Computed mutations of an antibody Fv against a PemK/MazF family toxin from Runella

The target is a type II toxin-antitoxin system toxin of the PemK/MazF family, from Runella. The binder is an antibody Fv with a heavy chain (HC) and a light chain (LC), each numbered sequentially from its first residue.

Target sequence: MKVNQRDVVFVHFHLPNGQFKPHPAVVISTNDLYEAEGIYYAVMLSTKQHNPDFMVTLVPNDFNYPTDTTSYAKCQLIIQLNDYDIIKRFGSIKAESLKLIIDKINEVVFGQG

Starting design: VH: EVQLVESGGGLVKPGGSLKLSCAASGFTFSDYAMSWVRQTPEKRLEWVATINQDGIYKYYPDSVKGRFTISRDNAKNSLYLQMSSLRSEDTAMYYCARPPGPHGLIQLLYYWGQGTSVTVSS VL: EIVLTQSPALMAASPGEKVTITCSVSLSISSVYLFWYQQKSETSPKPWIYGASDLVSGVPVRFSGSGSGTSYSLTISSMEAEDAATYYCQQSNSYPRTFGGGTKLEIK

A model of the two together, with the target as the first chain:
Amino acid sequence: MKVNQRDVVFVHFHLPNGQFKPHPAVVISTNDLYEAEGIYYAVMLSTKQHNPDFMVTLVPNDFNYPTDTTSYAKCQLIIQLNDYDIIKRFGSIKAESLKLIIDKINEVVFGQG
Amino acid sequence: EVQLVESGGGLVKPGGSLKLSCAASGFTFSDYAMSWVRQTPEKRLEWVATINQDGIYKYYPDSVKGRFTISRDNAKNSLYLQMSSLRSEDTAMYYCARPPGPHGLIQLLYYWGQGTSVTVSS
Amino acid sequence: EIVLTQSPALMAASPGEKVTITCSVSLSISSVYLFWYQQKSETSPKPWIYGASDLVSGVPVRFSGSGSGTSYSLTISSMEAEDAATYYCQQSNSYPRTFGGGTKLEIK
Repeated sequence: MKVNQRDVVFVHFHLPNGQFKPHPAVVISTNDLYEAEGIYYAVMLSTKQHNPDFMVTLVPNDFNYPTDTTSYAKCQLIIQLNDYDIIKRFGSIKAESLKLIIDKINEVVFGQG
Repeated sequence: EVQLVESGGGLVKPGGSLKLSCAASGFTFSDYAMSWVRQTPEKRLEWVATINQDGIYKYYPDSVKGRFTISRDNAKNSLYLQMSSLRSEDTAMYYCARPPGPHGLIQLLYYWGQGTSVTVSS
Repeated sequence: EIVLTQSPALMAASPGEKVTITCSVSLSISSVYLFWYQQKSETSPKPWIYGASDLVSGVPVRFSGSGSGTSYSLTISSMEAEDAATYYCQQSNSYPRTFGGGTKLEIK
């Protein structure tokens, strides 16, 4: 399934025991990357805020569609996906919310160099 | 096993108040958004309210907004519906319901309780 | 408010007949937010189909769902006596969340 940057998706996630578990994620990579290489990068979503310093809170107003739950983008958990890993698309987050996620990734994954 | 048990229904006069409760068990209650749905005597289903997992975001249709308040007590695994200024059209079976997963992406009402009956009559 | 209009309101089918129930939506919605429920007398509704076409676990494979935009349907490929029930469509694409008026399906 082809998706776009900022899309909220349900993905096949590999557990350490080798099993698959469906899990929510937000596509953070550009559409140009997909067109060139056939891949996406996404951050995993959680309903628990276990590591607040590495997470961005996504409240219902951060989505372009109705949501019932508060989600936390795990900026420390970036995954590579292809079309076959994506089970379903539900909608997207707002551009402002993507910027917060990208800024958090820069802060906690890459740092200042 | 997931169980949802509603209580607090009854007969009440127009203008009156009732508080419904839903006792939840068999799952981590604080991870899930919860909803109330009612079914009228004519068998019409109507969404009544939704509350997110931490109780901060609450949603209502215009027909009950300002008269009904959804709330939750995560320490007690309990969902509530405070109803006030009741009208005859509020007569219905009231169900609490939970989605299939905590992620909130699939908003299907997957688990339903047995319901509690509210009759608003002079 | 998005209005869901089910057709027919009442129908009967003989065992083995193909049954189609429709749900017309007043504004185009994403099919991901179109759901179906089955309700038998004196019981609470049961989840039946989600995302317009995905069967809830335990739903017989003779059931299917389809549609997009403003037109959705639930189909039973071969009617069985246990399929007699009232079927409701429901949308969560927009607040307020709304249900169709129901289709009561009886066995002939």

Every structure and every effect on binding reported here is the output of a prediction model; no binding was measured.

Trial 1. The paired LC mutations valine 32 to glutamate and arginine 97 to asparagine are predicted to hurt binding badly. In the starting design, the first lead, Val32 in CDR-L1 packs against target Lys88 and Phe90, while Arg97 in CDR-L3 forms a salt bridge with target Asp68. Neither replacement is placed with confidence. Asparagine carries no charge to pair with Asp68, which may contribute, but the two effects cannot be separated. The lead is unchanged.

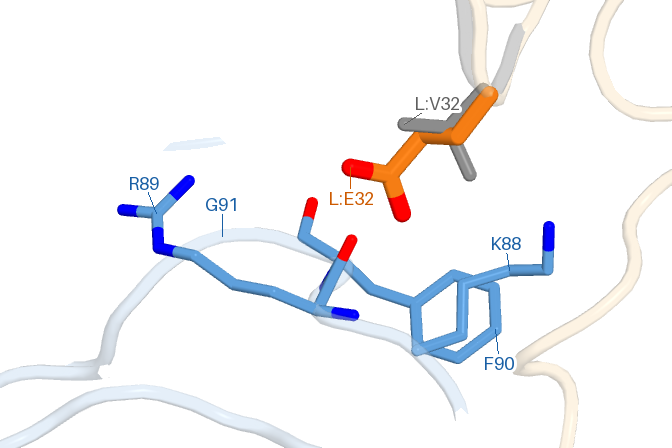
Close-up of LC valine 32 to glutamate laid onto the earlier design's pose, old side chain gray, new one orange, and target Lys88, Arg89, Phe90 and Gly91 blue. Each close-up shows one of several predicted models, with close polar atoms joined by dashes; the description keeps to bonds found in a majority of the models.

Trial 2. HC tyrosine 57 to histidine renders the binder much less potent at binding the target, according to the model. Tyr57, in CDR-H2, lies against target Val59 and Pro60. The model finds no reliable placement for His57. Histidine is smaller and more polar than tyrosine, so it probably suits this largely nonpolar patch less well. The current lead stays.

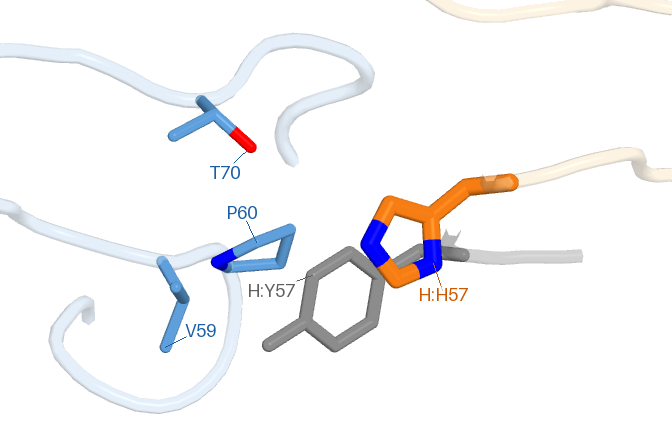
Close-up of HC tyrosine 57 to histidine, with target Val59, Pro60 and Thr70.

Trial 3. Introducing HC tyrosine 57 to glycine together with HC isoleucine 106 to methionine is expected to lower binding to the target by a large margin. Tyr57 covers target Val59 and Pro60, and Ile106 in CDR-H3 packs on target Phe90; neither new residue has a dependable pose. Glycine has no side chain with which to cover the patch, a plausible cause, though methionine's share is unknown. The lead is retained.

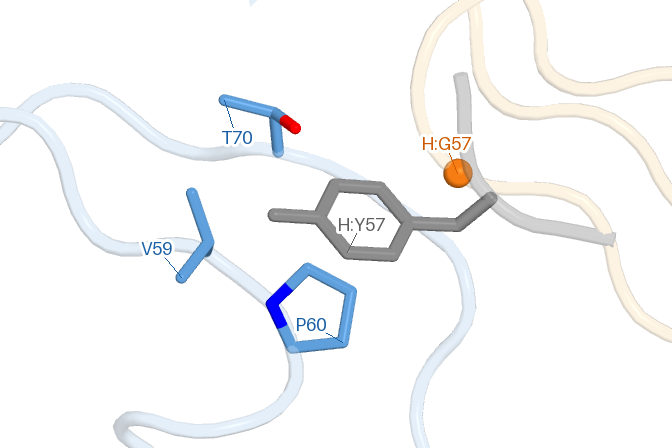
Close-up of HC tyrosine 57 to glycine, with target Val59, Pro60 and Thr70.

Trial 4. HC proline 102 to aspartate with LC serine 92 to phenylalanine, compared with the current lead, is predicted to enhance affinity for the target. Pro102 and Ser92, both in CDR3 loops, make only slight contact beforehand. Asp102 gains a salt bridge with target Lys48 and backbone hydrogen bonds with target Thr47, and Phe92 packs on target Pro66. HC Gln107 also gains a hydrogen bond to target Thr67. In exchange, HC Asp31 loses its salt bridge with Lys48, HC His103 its backbone hydrogen bond to target Thr69, and LC Tyr95 its hydrogen bond to target Asp68. The new charge pair and aromatic contact may outweigh these losses, in unknown proportion. Both mutations are carried forward.

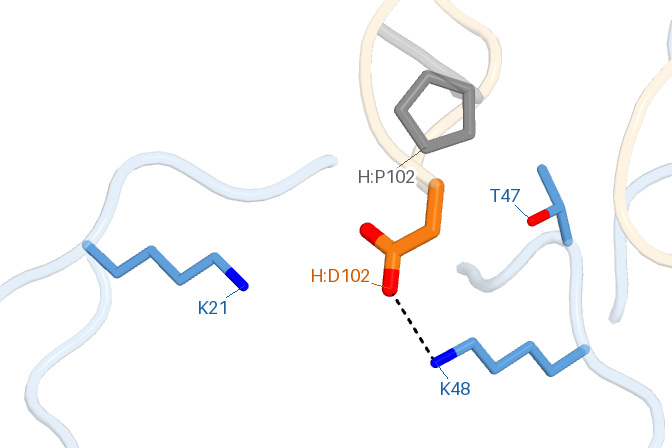
Close-up of HC proline 102 to aspartate, with target Lys21, Thr47 and Lys48.

Trial 5. The paired HC mutations tyrosine 57 to histidine and aspartate 102 to tyrosine are predicted to hurt binding severely. Tyr57 still packs on target Val59 and Pro60, and Asp102 holds target Thr47 and Lys48; both replacements lack a trustworthy pose. Tyrosine cannot supply aspartate's negative charge opposite Lys48, but histidine 57 alone is already predicted to be very damaging, so the role of position 102 stays unresolved. The lead does not change.

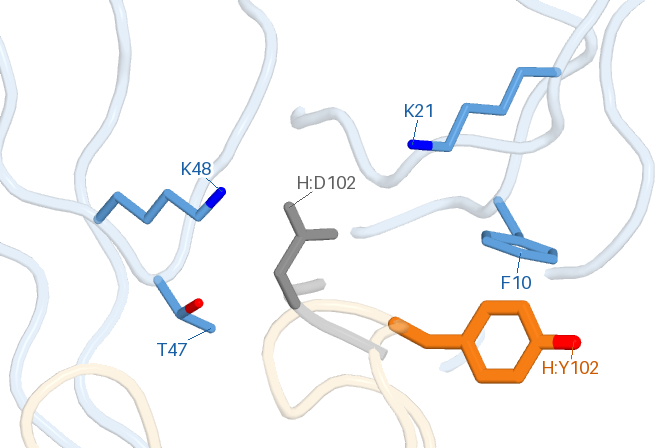
Close-up of HC aspartate 102 to tyrosine laid onto the earlier design's pose, with target Phe10, Lys21, Thr47 and Lys48.

Trial 6. LC phenylalanine 92 to leucine renders the binder less potent at binding the target in the model. Phe92, in CDR-L3, packs on target Pro66, whereas Leu92 makes only marginal contact with it. Leucine's smaller, non-aromatic side chain probably covers the proline less well. Phenylalanine remains in the lead.

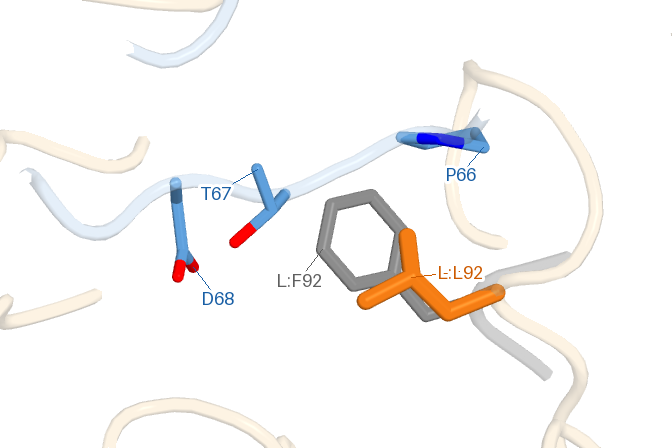
Close-up of LC phenylalanine 92 to leucine, with target Pro66, Thr67 and Asp68.

Trial 7. Introducing LC valine 32 to isoleucine is predicted to lower binding to the target. Both side chains pack on target Phe90, and the variant even gains contacts with target Asp68: packing from LC Phe92 and a hydrogen bond from LC Tyr95. The listed contacts therefore do not explain the decline. Valine is kept.

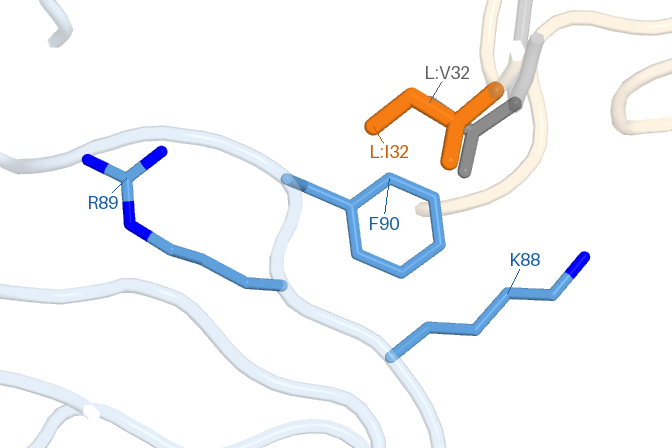
Close-up of LC valine 32 to isoleucine, with target Lys88, Arg89 and Phe90.

Trial 8. HC alanine 33 to lysine with LC tyrosine 95 to lysine, compared with the current lead, is predicted to reduce affinity for the target greatly. Ala33, in CDR-H1, packs on target Asp68, and Tyr95, in CDR-L3, packs on target Pro66. Neither lysine is modelled with confidence. At position 33 a long side chain replaces a very small one, so crowding is possible, but the pair cannot be disentangled. The lead stands.

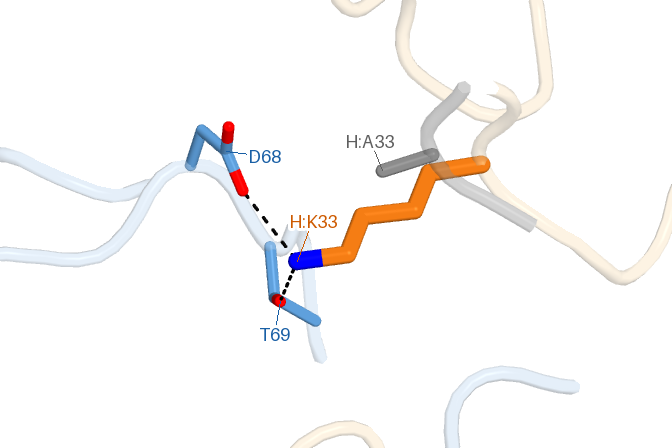
Close-up of HC alanine 33 to lysine, with target Asp68 and Thr69.

Trial 9. The HC aspartate 102 to proline mutation is predicted to hurt binding heavily. It restores the starting residue while keeping LC Phe92. Asp102's salt bridge with target Lys48 and backbone hydrogen bonds with target Thr47 give way to a proline with no confident placement. Loss of the negative charge beside Lys48 is a likely factor. Aspartate stays in the lead.

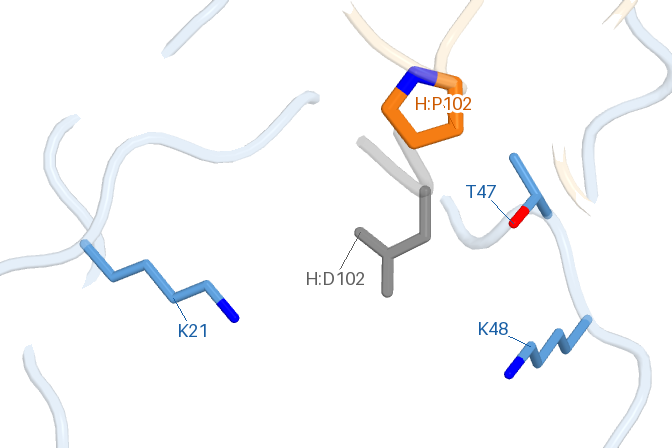
Close-up of HC aspartate 102 to proline, with target Lys21, Thr47 and Lys48.

Trial 10. LC tyrosine 33 to phenylalanine renders the binder more potent at binding the target, by the model's estimate. Tyr33, in CDR-L1, packs on target Phe90 and hydrogen-bonds to its backbone. Phe33 gives up that hydrogen bond but packs on both target Tyr65 and Phe90. Nearby, LC Phe92 and LC Tyr95 gain contacts with target Asp68. The less polar ring may suit this aromatic pair better. Phenylalanine 33 joins the lead.

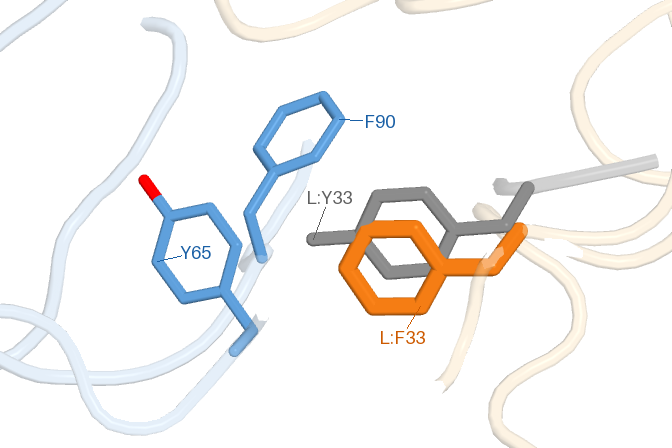
Close-up of LC tyrosine 33 to phenylalanine, with target Tyr65 and Phe90.

Trial 11. Introducing LC tyrosine 95 to arginine is predicted to raise binding to the target. Tyr95 packs on target Pro66 and hydrogen-bonds to target Asp68. Arg95 keeps the proline contact, forms a salt bridge with Asp68 and adds a hydrogen bond to the backbone of target Thr67. Arginine's positive charge opposite the aspartate plausibly accounts for the gain. The mutation enters the lead.

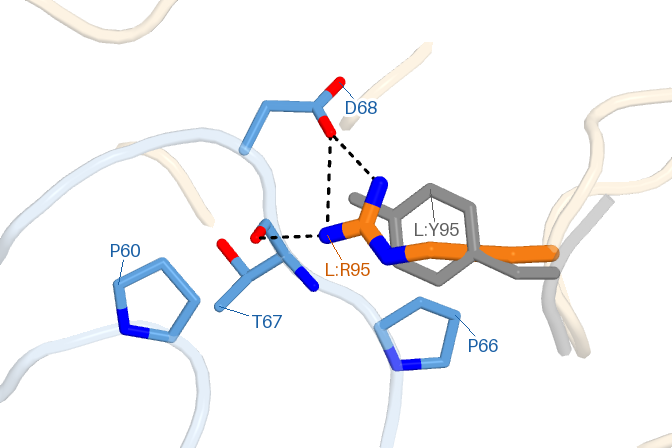
Close-up of LC tyrosine 95 to arginine, with target Pro60, Pro66, Thr67 and Asp68.

Trial 12. LC phenylalanine 92 to leucine, compared with the current lead, is predicted to reduce affinity for the target. This repeats an earlier mutation in a changed background. Phe92 now packs on target Pro66 and Asp68; Leu92 retains only the proline contact. The smaller side chain again appears to cover less of the surface. Phenylalanine stays.

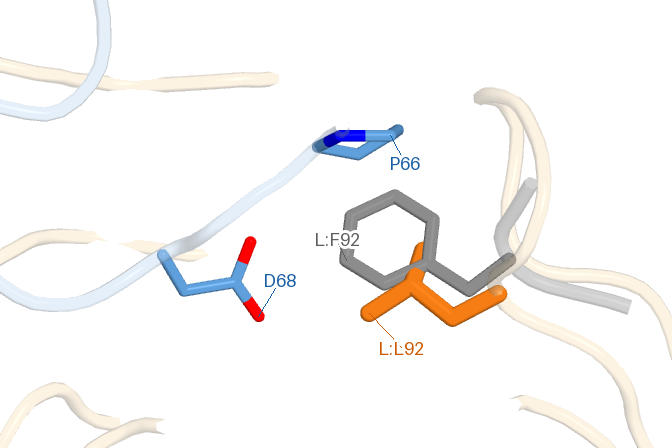
Close-up of LC phenylalanine 92 to leucine, with target Pro66 and Asp68.

Trial 13. The HC histidine 103 to asparagine mutation is predicted to be roughly neutral for binding. His103, in CDR-H3, packs on target Phe10, His23 and Pro24, while Asn103 touches only Pro24. The lost packing evidently costs little in the model, and the contacts do not show why. The lead keeps histidine.

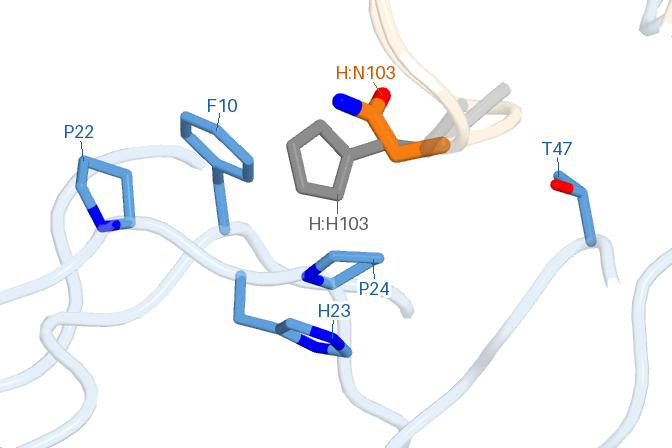
Close-up of HC histidine 103 to asparagine, with target Phe10, Pro22, His23, Pro24 and Thr47.

Trial 14. HC leucine 105 to aspartate renders the binder neither more nor less potent, to any clear degree, at binding the target in the model. Leu105, in CDR-H3, packs on target Val8, Phe10, Pro24 and Phe90; Asp105 keeps only Phe90. Elsewhere, HC Asp31 and HC Gln53 gain hydrogen bonds to target Thr47, and HC Ala33 packs on target Thr69. These gains may offset the lost nonpolar packing. Leucine remains.

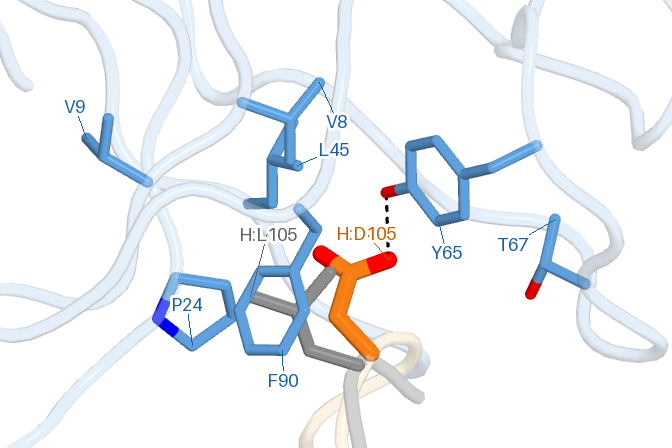
Close-up of HC leucine 105 to aspartate, with target Val8, Val9, Pro24, Leu45, Tyr65, Thr67 and Phe90.

Trial 15. Introducing HC leucine 105 to phenylalanine with LC phenylalanine 33 to tyrosine is expected to lower binding to the target. Phe105 loses target Phe10 but reaches Leu45 and Phe63, and Tyr33 keeps its packing while regaining the hydrogen bond to the backbone of target Phe90. HC His103 loses its contact with target Pro24. The contacts give no clear explanation, although the return of the more polar tyrosine may contribute. The lead is unchanged.

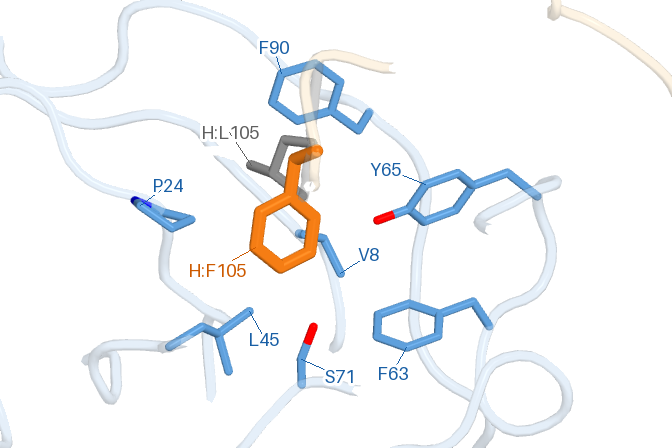
Close-up of HC leucine 105 to phenylalanine, with target Val8, Pro24, Leu45, Phe63, Tyr65, Ser71 and Phe90.

Trial 16. LC phenylalanine 33 to leucine, compared with the current lead, is predicted to reduce affinity for the target. Phe33 packs on target Tyr65 and Phe90; Leu33 holds no steady contact with the target, and HC Leu105 loses target Phe10. Leucine lacks the aromatic ring that probably suits these two aromatic residues. Phenylalanine is retained.

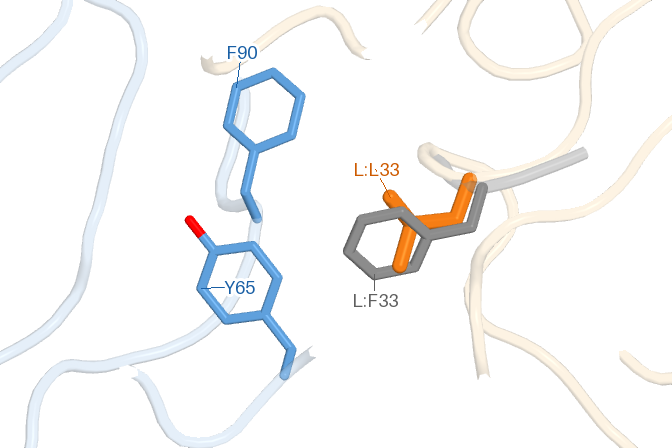
Close-up of LC phenylalanine 33 to leucine, with target Tyr65 and Phe90.

The overall best design is the lead set in trial 11. It carries HC aspartate 102 and LC phenylalanine 33, phenylalanine 92 and arginine 95, and is predicted to bind far better than the starting design.

Final design: VH: EVQLVESGGGLVKPGGSLKLSCAASGFTFSDYAMSWVRQTPEKRLEWVATINQDGIYKYYPDSVKGRFTISRDNAKNSLYLQMSSLRSEDTAMYYCARPPGDHGLIQLLYYWGQGTSVTVSS VL: EIVLTQSPALMAASPGEKVTITCSVSLSISSVFLFWYQQKSETSPKPWIYGASDLVSGVPVRFSGSGSGTSYSLTISSMEAEDAATYYCQQFNSRPRTFGGGTKLEIK

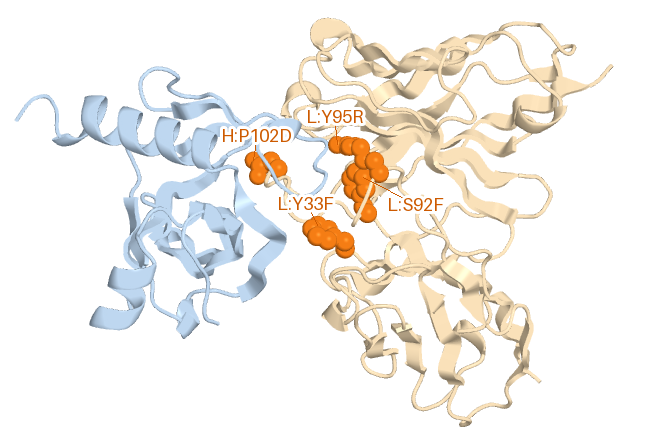
The whole final complex, target pale blue and binder pale orange, with the side chains that differ from the start as orange spheres.

What this target wants from a binder

The predictions favor matching charge at two points. Target Lys48 calls for a negative side chain, supplied by HC Asp102; proline there is predicted to be very damaging in the improved background. Target Asp68 calls for positive ones, supplied by LC Arg95 and LC Arg97. Lysine at LC 95 and asparagine at LC 97 were tried only alongside other mutations, so their own effects remain open.

Between these points, the predictions favor aromatic packing. LC Phe33 against target Tyr65 and Phe90 is preferred to tyrosine or leucine, and LC Phe92 against target Pro66 is preferred to leucine in two backgrounds. HC Tyr57 should stay on target Val59 and Pro60: histidine alone is predicted to cost a great deal, and glycine also fares badly, though only in a pair. LC Val32 is best left alone, since even isoleucine is predicted to weaken binding. A small residue at HC 33 seems prudent, on paired evidence only.

HC 103 and HC 105 appear more tolerant, as asparagine and aspartate respectively change little in the model. What to avoid is shrinking or polarizing the aromatic contacts, or removing the charge facing Lys48. Counting contacts alone is also a poor guide, because some variants keep or gain them and are still predicted to bind less well.